# A Nanobody on a Winged Helix-Turn-Helix Domain: Reading an Interface Residue by Residue

## The chemical problem at this site

The target was a winged helix-turn-helix domain-containing protein, a member of a fold family best known for binding DNA. The binder was a nanobody, a single antibody domain that makes most of its contacts through three loops, CDR1, CDR2 and CDR3. Structure prediction, not experiment, supplied both the contacts and the verdicts described here.

Target sequence: MPRNRKTQTDIILELLEQGLKVNPQMALNRCGCFRLAAVIYDLRHKRGYDIKMNKVKSYTGNLYAEYELMPTA

Starting nanobody: QVQLVESGGGLVQAGDSLRVSCAGSGFLFNIANLGWFRQAPGKEREFVASINSGGSTDYADSVRGRFTISRDNAESMMYLQMNSLKPEDTAVYYCAATFLRLGGLFRPDDARYWGQGTQVTVSS

Computed backbone of the complex, before any changes:
């Protein structure tokens, strides 16, 4: 089996490292991820990344989560 | 695509100075923690110096006082100024980046991305 296949977690991490603010629609569009919060949990708790969550209001007035990678200095 | 590219290596004489550079692209350079490592023939890759996203530096004891790490976030560059070079400094020098907190020395296992390396050779 190839070792270098990218997981959804790896794709989301790369987006964060590029400076993108990742939301559920982007996660779905970019890698078919329906459970962004679970990916962020893994990044925070299994891999040690400092990721901030912001609540953002959509066109329809619904709140959604948006995530960005933070400096750890 | 994330890239780290070292440059500025070469052949120098003991006592000389040399500056090596690392250009970063494809990631948030300003929030990354950065470091220099080196690997001499037949030896494991070893820590040389680090500079975190806040600008705080750390050095291996063997280079402290002779080497200075710096970063230029506007240019996405990291530098290692190497003064009073010794033959023992002969190695391939690698830049490395991580987005994880540096709680102690920057270990090779902490690195997310590596450059290809630049050769520094110090003759007596």
């Amino acid at each position: 089996m190839p070792r270098n296949r990218k997981t959804q977690t790896d794709i989301i991490l790369e987006l964060l490292e590029q400076g993108l603010k990742v939301n559920p629609q982007m996660a779905l569009n970019r890698c078919g991820c329906f459970r962004l919060a679970a990916v962020i949990y893994d990044l925070r708790h299994k891999r040690g990344y400092d990721i901030k969550m912001n609540k953002v209001k959509s066109y329809t007035g619904n709140l959604y989560a948006e995530y960005e990678l933070m400096p750890t200095a | 695509q994330v890239q780290l590219v070292e440059s500025g290596g070469g052949l120098v004489q003991a006592g000389d100075s040399l500056r090596v550079s690392c250009a970063g692209s494809g990631f948030l350079f300003n929030i990354a923690n950065l470091g220099w490592f080196r690997q001499a023939p037949g030896k494991e890759r070893e820590f040389v110096a680090s500079i975190n996203s806040g600008g705080s530096t750390d050095y291996a004891d063997s280079v402290r006082g002779r080497f200075t790490i710096s970063r230029d976030n506007a240019e996405s560059m990291m530098y290692l100024q190497m003064n009073s070079l010794k033959p023992e400094d002969t190695a391939v020098y690698y830049c490395a980046a991580t987005f994880l907190r540096l709680g102690g020395l920057f270990r090779p296992d902490d690195a997310r991305y590596w450059g290809q390396g630049t050769q520094v050779t110090v003759s007596s």

Residues are numbered sequentially along each chain as shown, not by an antibody scheme.

The site combined unlike surfaces. One helix offered the acidic residues Asp10, Glu14 and Glu17 beside the greasy Leu13 and Leu16. Nearby lay a basic residue, Arg47, and a loop containing Gly48, Tyr49 and Asp50. The chain then ended in Leu69, Met70, Pro71, Thr72 and Ala73, a stretch with both hydrophobic side chains and exposed backbone. A binder had to satisfy charge, grease and polar backbone within a small area. Each candidate below was compared with the best design so far, called the reference.

## CDR3 against the helix: Phe99 and Arg112

The first candidate carried F99L, in CDR3. Predicted affinity fell sharply, and the starting design remained the reference. Phe99 had packed against Glu17, Tyr49 and Leu69 of the target, bridging helix, loop and strand. With Leu99, the model gave no reliable placement for the side chain. Leucine is hydrophobic but lacks an aromatic ring, which may have contributed to the loss.

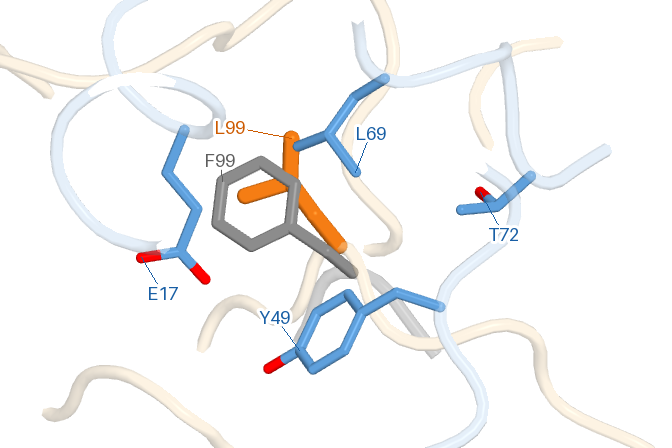
F99L beside target residues Glu17, Tyr49, Leu69 and Thr72, with the old side chain in gray, the new one in orange and the target in blue. Only one of the repeated predictions is pictured each time, with dashes for its possible hydrogen bonds; the text counts only contacts that most of the models share.

The next candidate carried R112Y, also in CDR3. The modelled interaction became much weaker, so the reference was unchanged. Arg112 had packed on the target's Leu13 and Glu17 and formed a salt bridge with Glu17, despite sitting near the like-charged Arg47. No trustworthy position emerged for Tyr112. Tyrosine has no positive charge with which to replace the salt bridge, a probable part of the problem.

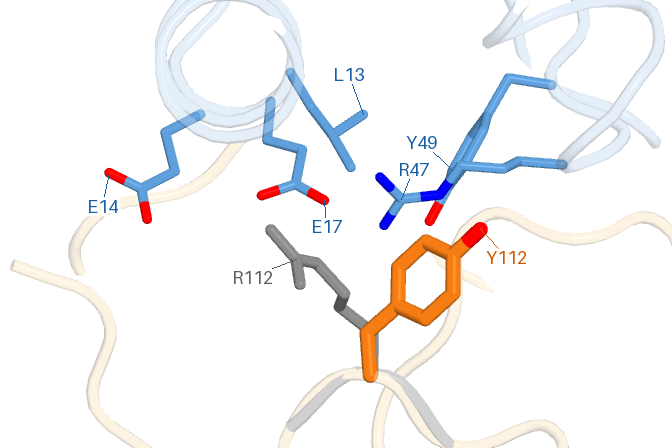
R112Y laid onto the earlier design's pose, near target residues Leu13, Glu14, Glu17, Arg47 and Tyr49.

F99Y came next. It was predicted to be strongly harmful, and the reference stayed in place. The contacts at stake were again those of Phe99 with the target's Glu17, Tyr49 and Leu69, and again the replacement could not be placed with confidence. Tyrosine keeps the ring but adds a polar hydroxyl, which may suit this partly greasy contact poorly. An aromatic ring alone was evidently not enough in the model.

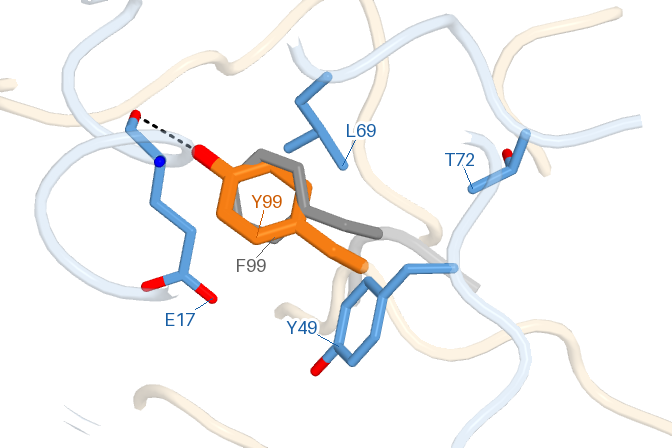
F99Y beside target residues Glu17, Tyr49, Leu69 and Thr72.

## CDR1 against the C-terminal stretch: Ile31

The substitution I31T moved attention to CDR1. Its predicted effect was strongly negative, and the reference was kept. Ile31 had packed on the target's Leu69 and Pro71; Thr31 still touched Pro71 but lost Leu69. Its backbone gained a hydrogen bond to Thr72. Elsewhere, binder Arg101 gained a salt bridge with Asp50 while losing its packing on Thr72. Threonine is smaller and more polar than isoleucine, so lost hydrophobic contact is a reasonable explanation, one the new polar contacts did not offset.

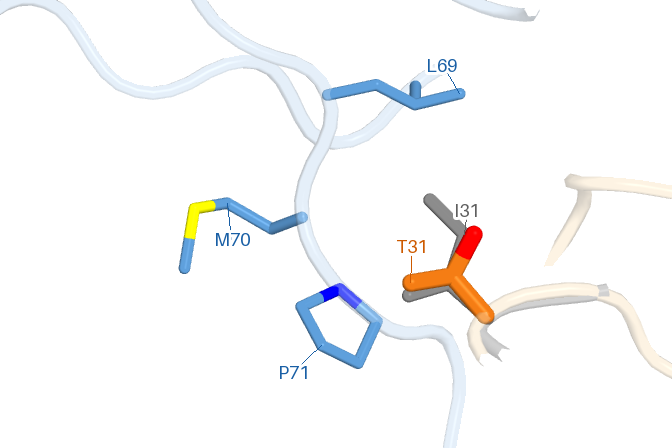
I31T beside target residues Leu69, Met70 and Pro71.

## The CDR3 arginines: Arg112 and Arg101

R112M returned to the position facing the helix. Predicted affinity dropped by a large margin, leaving the reference as it was. Arg112's packing on target residues Leu13 and Glu17, and its salt bridge with Glu17, gave way to a methionine without a dependable position. Methionine is long and flexible but uncharged, so it could not restore the ionic contact.

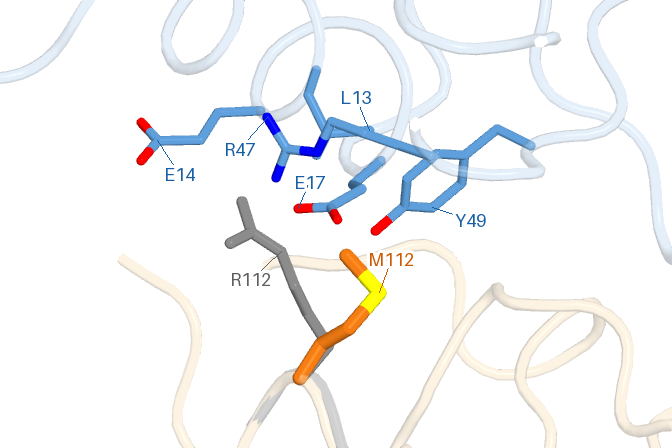
R112M laid onto the earlier design's pose, near target residues Leu13, Glu14, Glu17, Arg47 and Tyr49.

With R112K, the modelled interaction was again far weaker, and the reference did not change. Lysine carries the same positive charge as arginine, yet the model offered no reliable placement for it beside Glu17. Charge alone therefore does not account for the preference for arginine. The two side chains differ in size and shape, but the contacts do not show which difference mattered.

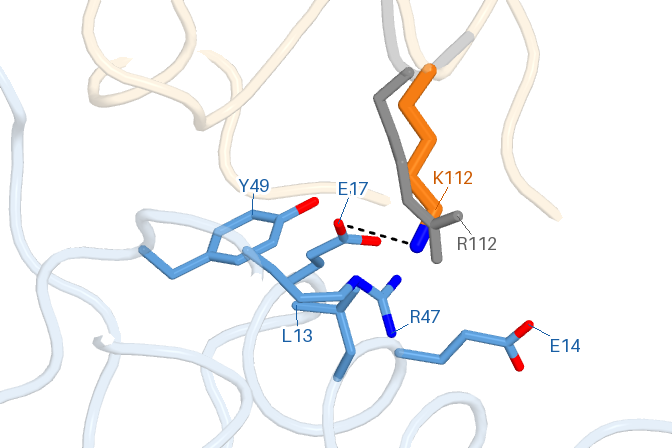
R112K beside target residues Leu13, Glu14, Glu17, Arg47 and Tyr49.

R101S altered the other CDR3 arginine. It was predicted to be harmful, plainly though less severely than the candidates before it, and was not adopted. Arg101 had packed on the target's Thr72, with hydrogen bonds from its backbone to Thr72 and from its side chain to Thr72's backbone. Ser101 made only slight contact there, and binder Ser53 lost its hydrogen bond to the backbone of Ala73. Serine's much shorter side chain probably left it with little reach.

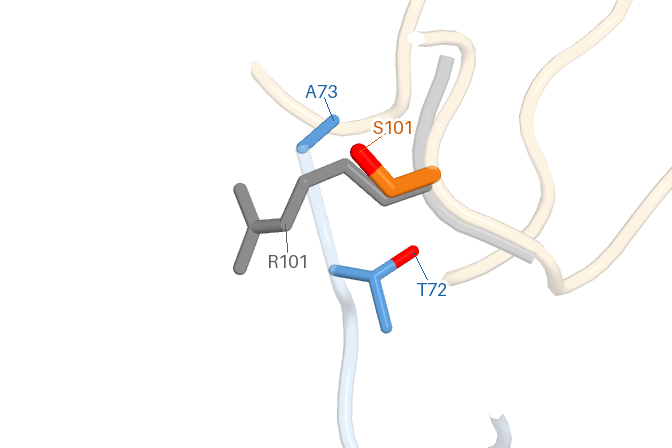
R101S beside target residues Thr72 and Ala73.

## CDR1 at Thr72: position 33

In the N33L candidate, a CDR1 asparagine became leucine. Predicted affinity rose clearly, and this design became the new reference. Asn33 had made a hydrogen bond to the target's Thr72. Leu33 instead packed on Thr72, while its backbone hydrogen-bonded to the same residue. Nearby, Ile31 gained hydrogen bonds from its backbone to Thr72, and Asn52 gained one to the backbone of Ala73. There were losses too: Ser53's bond to Ala73, Arg101's packing on Thr72 and Arg112's packing on Leu13. Leucine's larger hydrophobic surface may have helped, but the shifts elsewhere make a single cause uncertain.

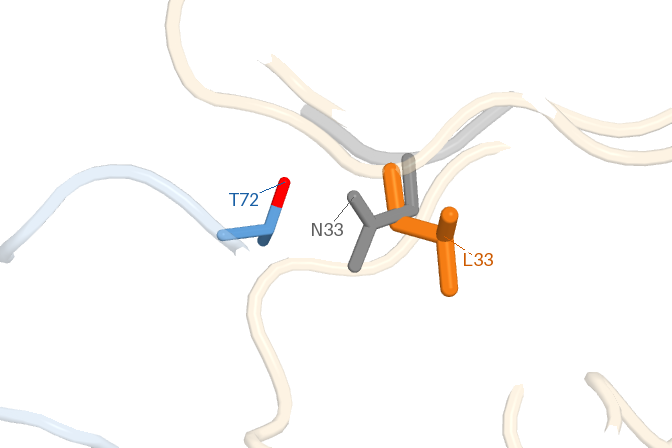
N33L beside target residue Thr72.

## CDR3 again, with Leu33 in place

R112Y was now tried in the Leu33 reference. The predicted effect was once more strongly negative, and the reference held. Here Arg112 packed on the target's Glu17 and formed a salt bridge with it. Tyr112 was placed this time, but made only marginal contact with Glu17. As before, the missing positive charge offers a likely partial explanation.

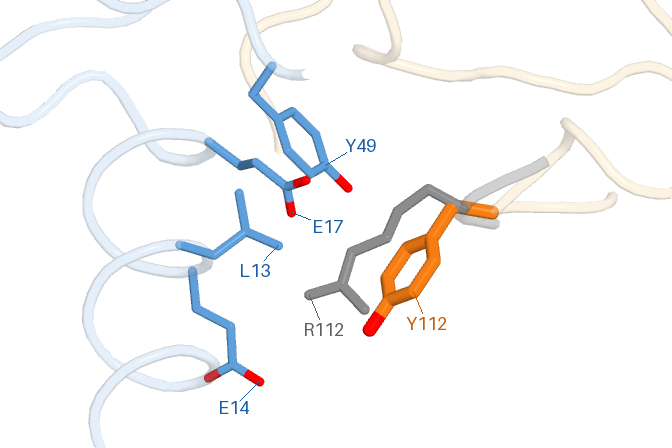
R112Y beside target residues Leu13, Glu14, Glu17 and Tyr49.

F99K put a charged side chain at the aromatic position. It was predicted to be very harmful, so Phe99 was retained. The phenylalanine still packed on Glu17, Tyr49 and Leu69 of the target, whereas no confident arrangement was found for Lys99. Lysine could in principle attract Glu17, but it has no ring and its charge is ill suited to a contact with Leu69.

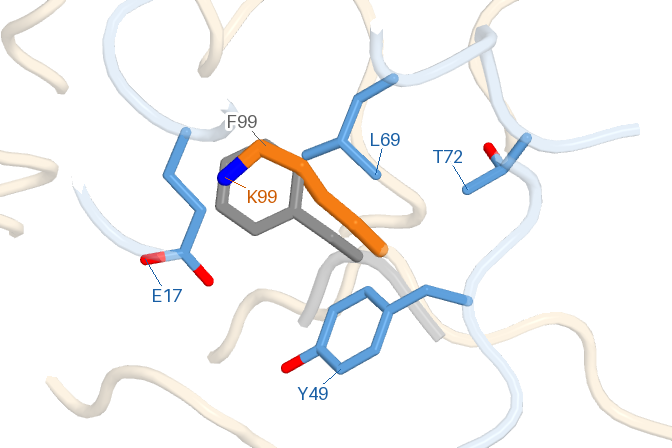
F99K beside target residues Glu17, Tyr49, Leu69 and Thr72.

For R101K, the model predicted essentially no change, and the reference was kept. In this reference, Arg101 paired backbone to backbone with the target's Gly48 and packed on Asp50. Lys101 preserved the backbone pairing but lost the packing. A backbone hydrogen bond depends little on which side chain is attached, which may be why the exchange appeared harmless.

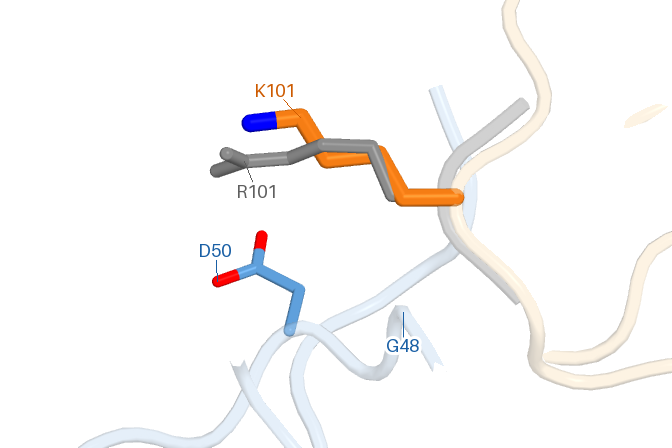
R101K beside target residues Gly48 and Asp50.

## CDR2 on the C-terminal stretch: Ser53

S53F replaced a small CDR2 residue with a large aromatic one. The modelled interaction weakened greatly, and the substitution was not carried forward. Ser53 had packed on the target's Pro71, with hydrogen bonds from its backbone to Thr72 and from its side chain to Thr72's backbone. Phe53 packed on Pro71 and Thr72 but lost both kinds of hydrogen bond, and binder Leu33 lost its packing on Thr72. Phenylalanine is bulky and has no hydroxyl, so its added hydrophobic contact apparently could not compensate.

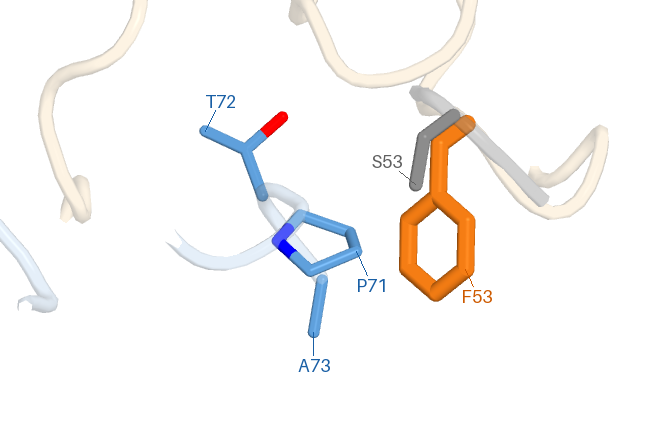
S53F beside target residues Pro71, Thr72 and Ala73.

## CDR3 from helix to loop: Arg112, Phe99 and Leu100

R112Q exchanged arginine for a neutral, polar residue. Predicted affinity fell far below that of the reference, which remained in use. Gln112 formed hydrogen bonds to the target's Glu17 and Tyr49 and packed on Tyr49, but gave up the salt bridge to Glu17 and the packing against it. Glutamine can hydrogen-bond but carries no charge, and polar contact was seemingly a poor substitute here.

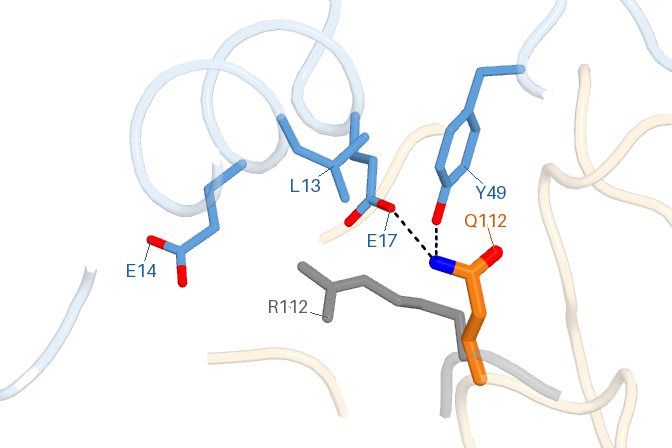
R112Q beside target residues Leu13, Glu14, Glu17 and Tyr49.

F99P was predicted to be harmful, again by a large margin, and the reference stood. The packing of Phe99 on the target's Glu17, Tyr49 and Leu69 had no dependable counterpart with Pro99. Proline is smaller, has no aromatic ring and restricts the backbone; any of these may have contributed, and the model does not separate them.

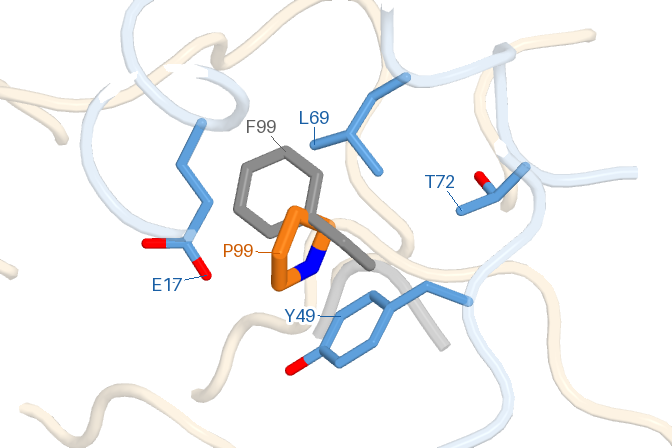
F99P laid onto the earlier design's pose, near target residues Glu17, Tyr49, Leu69 and Thr72.

L100I, at the neighboring position, left predicted affinity about the same, and Leu100 was kept. Both side chains packed on Gly48 and Tyr49 of the target. Elsewhere, Ser53 gained packing on Thr72, while Arg112 came near the like-charged Arg47. Leucine and isoleucine are similar in size and hydrophobicity, which fits the neutral result.

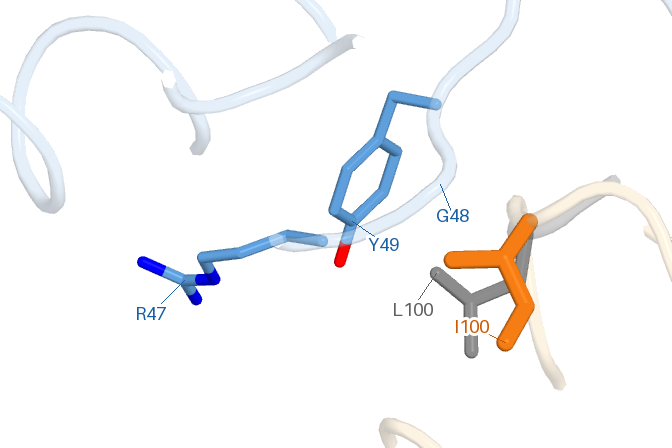
L100I beside target residues Arg47, Gly48 and Tyr49.

## Around Thr72 and Asp50: positions 33 and 101

L33T revisited CDR1. The modelled interaction became plainly stronger, and the candidate was adopted as the new reference. Thr33 kept Leu33's packing on the target's Thr72 and its backbone hydrogen bond, and added a side-chain hydrogen bond to Thr72. Ser53 gained hydrogen bonds to Thr72 and to the backbone of Ala73, and Arg101 regained packing on Thr72. In exchange, Ile31 lost a backbone hydrogen bond to Thr72, Asn52 lost its bond to Ala73, and Ser53 lost its packing on Pro71. Threonine's hydroxyl, beside a polar partner, probably contributed.

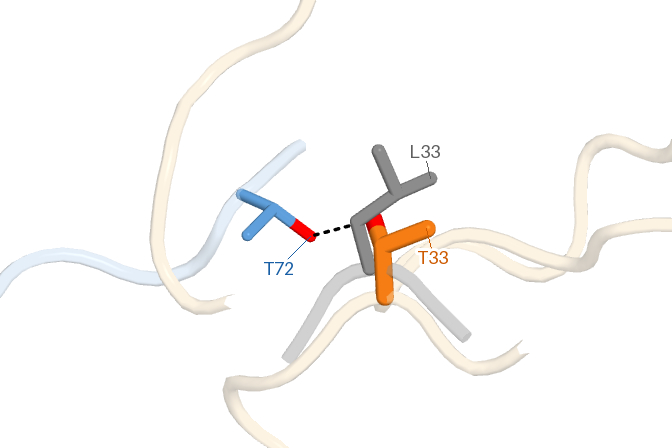
L33T beside target residue Thr72.

R101K was then tried with Thr33 present. It was predicted to be harmless, with no appreciable gain, and Arg101 remained. Lys101 kept the salt bridge with the target's Asp50 and the packing on Asp50 and Thr72. It lost Arg101's side-chain hydrogen bond to the backbone of Pro71, and binder Leu28 lost its packing on Gln18. Retained positive charge is a plausible reason for the small effect.

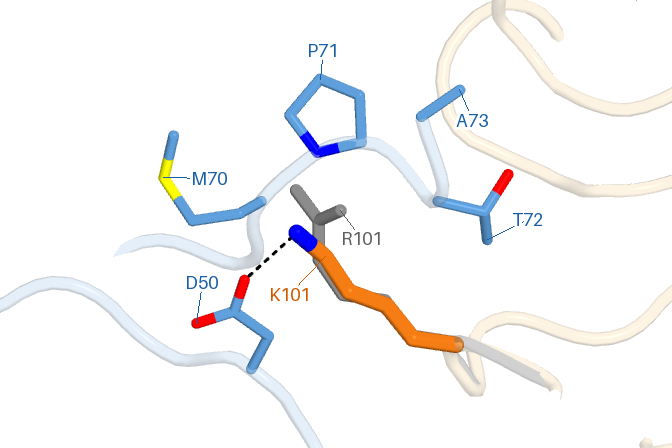
R101K beside target residues Asp50, Met70, Pro71, Thr72 and Ala73.

The best design overall was therefore the Thr33 reference. It differed from the starting nanobody only at position 33, yet was predicted to bind far better.

Best design: QVQLVESGGGLVQAGDSLRVSCAGSGFLFNIATLGWFRQAPGKEREFVASINSGGSTDYADSVRGRFTISRDNAESMMYLQMNSLKPEDTAVYYCAATFLRLGGLFRPDDARYWGQGTQVTVSS

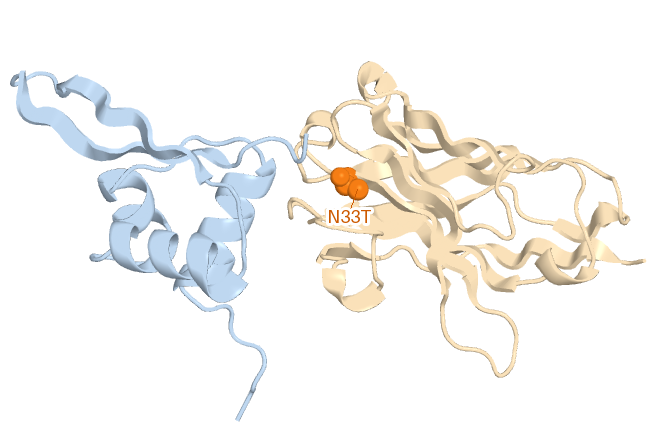
The whole final complex, with the target in pale blue, the binder in pale orange and the side chain that differs from the start, Thr33, as orange spheres.

## What this target wants from a binder

The predictions favor phenylalanine at position 99, spanning the target's Glu17, Tyr49 and Leu69. Leucine, tyrosine, lysine and proline all fared far worse, so neither grease nor an aromatic ring was sufficient alone. They equally favor arginine at 112, facing Glu17. Neutral replacements failed, but so did lysine, so positive charge seems useful without being the whole requirement.

Around Thr72, the favored residue at position 33 is a small one that can both pack and hydrogen-bond: threonine outranked leucine, which had outranked asparagine. Contacts shifted elsewhere in both steps, so the exact cause remains open. At 53, serine is preferred to bulky phenylalanine, and at 31, isoleucine to the more polar threonine, though each rests on a single comparison.

Other positions look more tolerant. Leucine and isoleucine were interchangeable at 100, against Gly48 and Tyr49. At 101, lysine matched arginine in both later references, while serine was worse in the starting design; a long, positively charged side chain near Asp50 is a sensible choice. Leu28, Asn52 and Tyr113 also touched the target but were never varied, so their importance remains untested.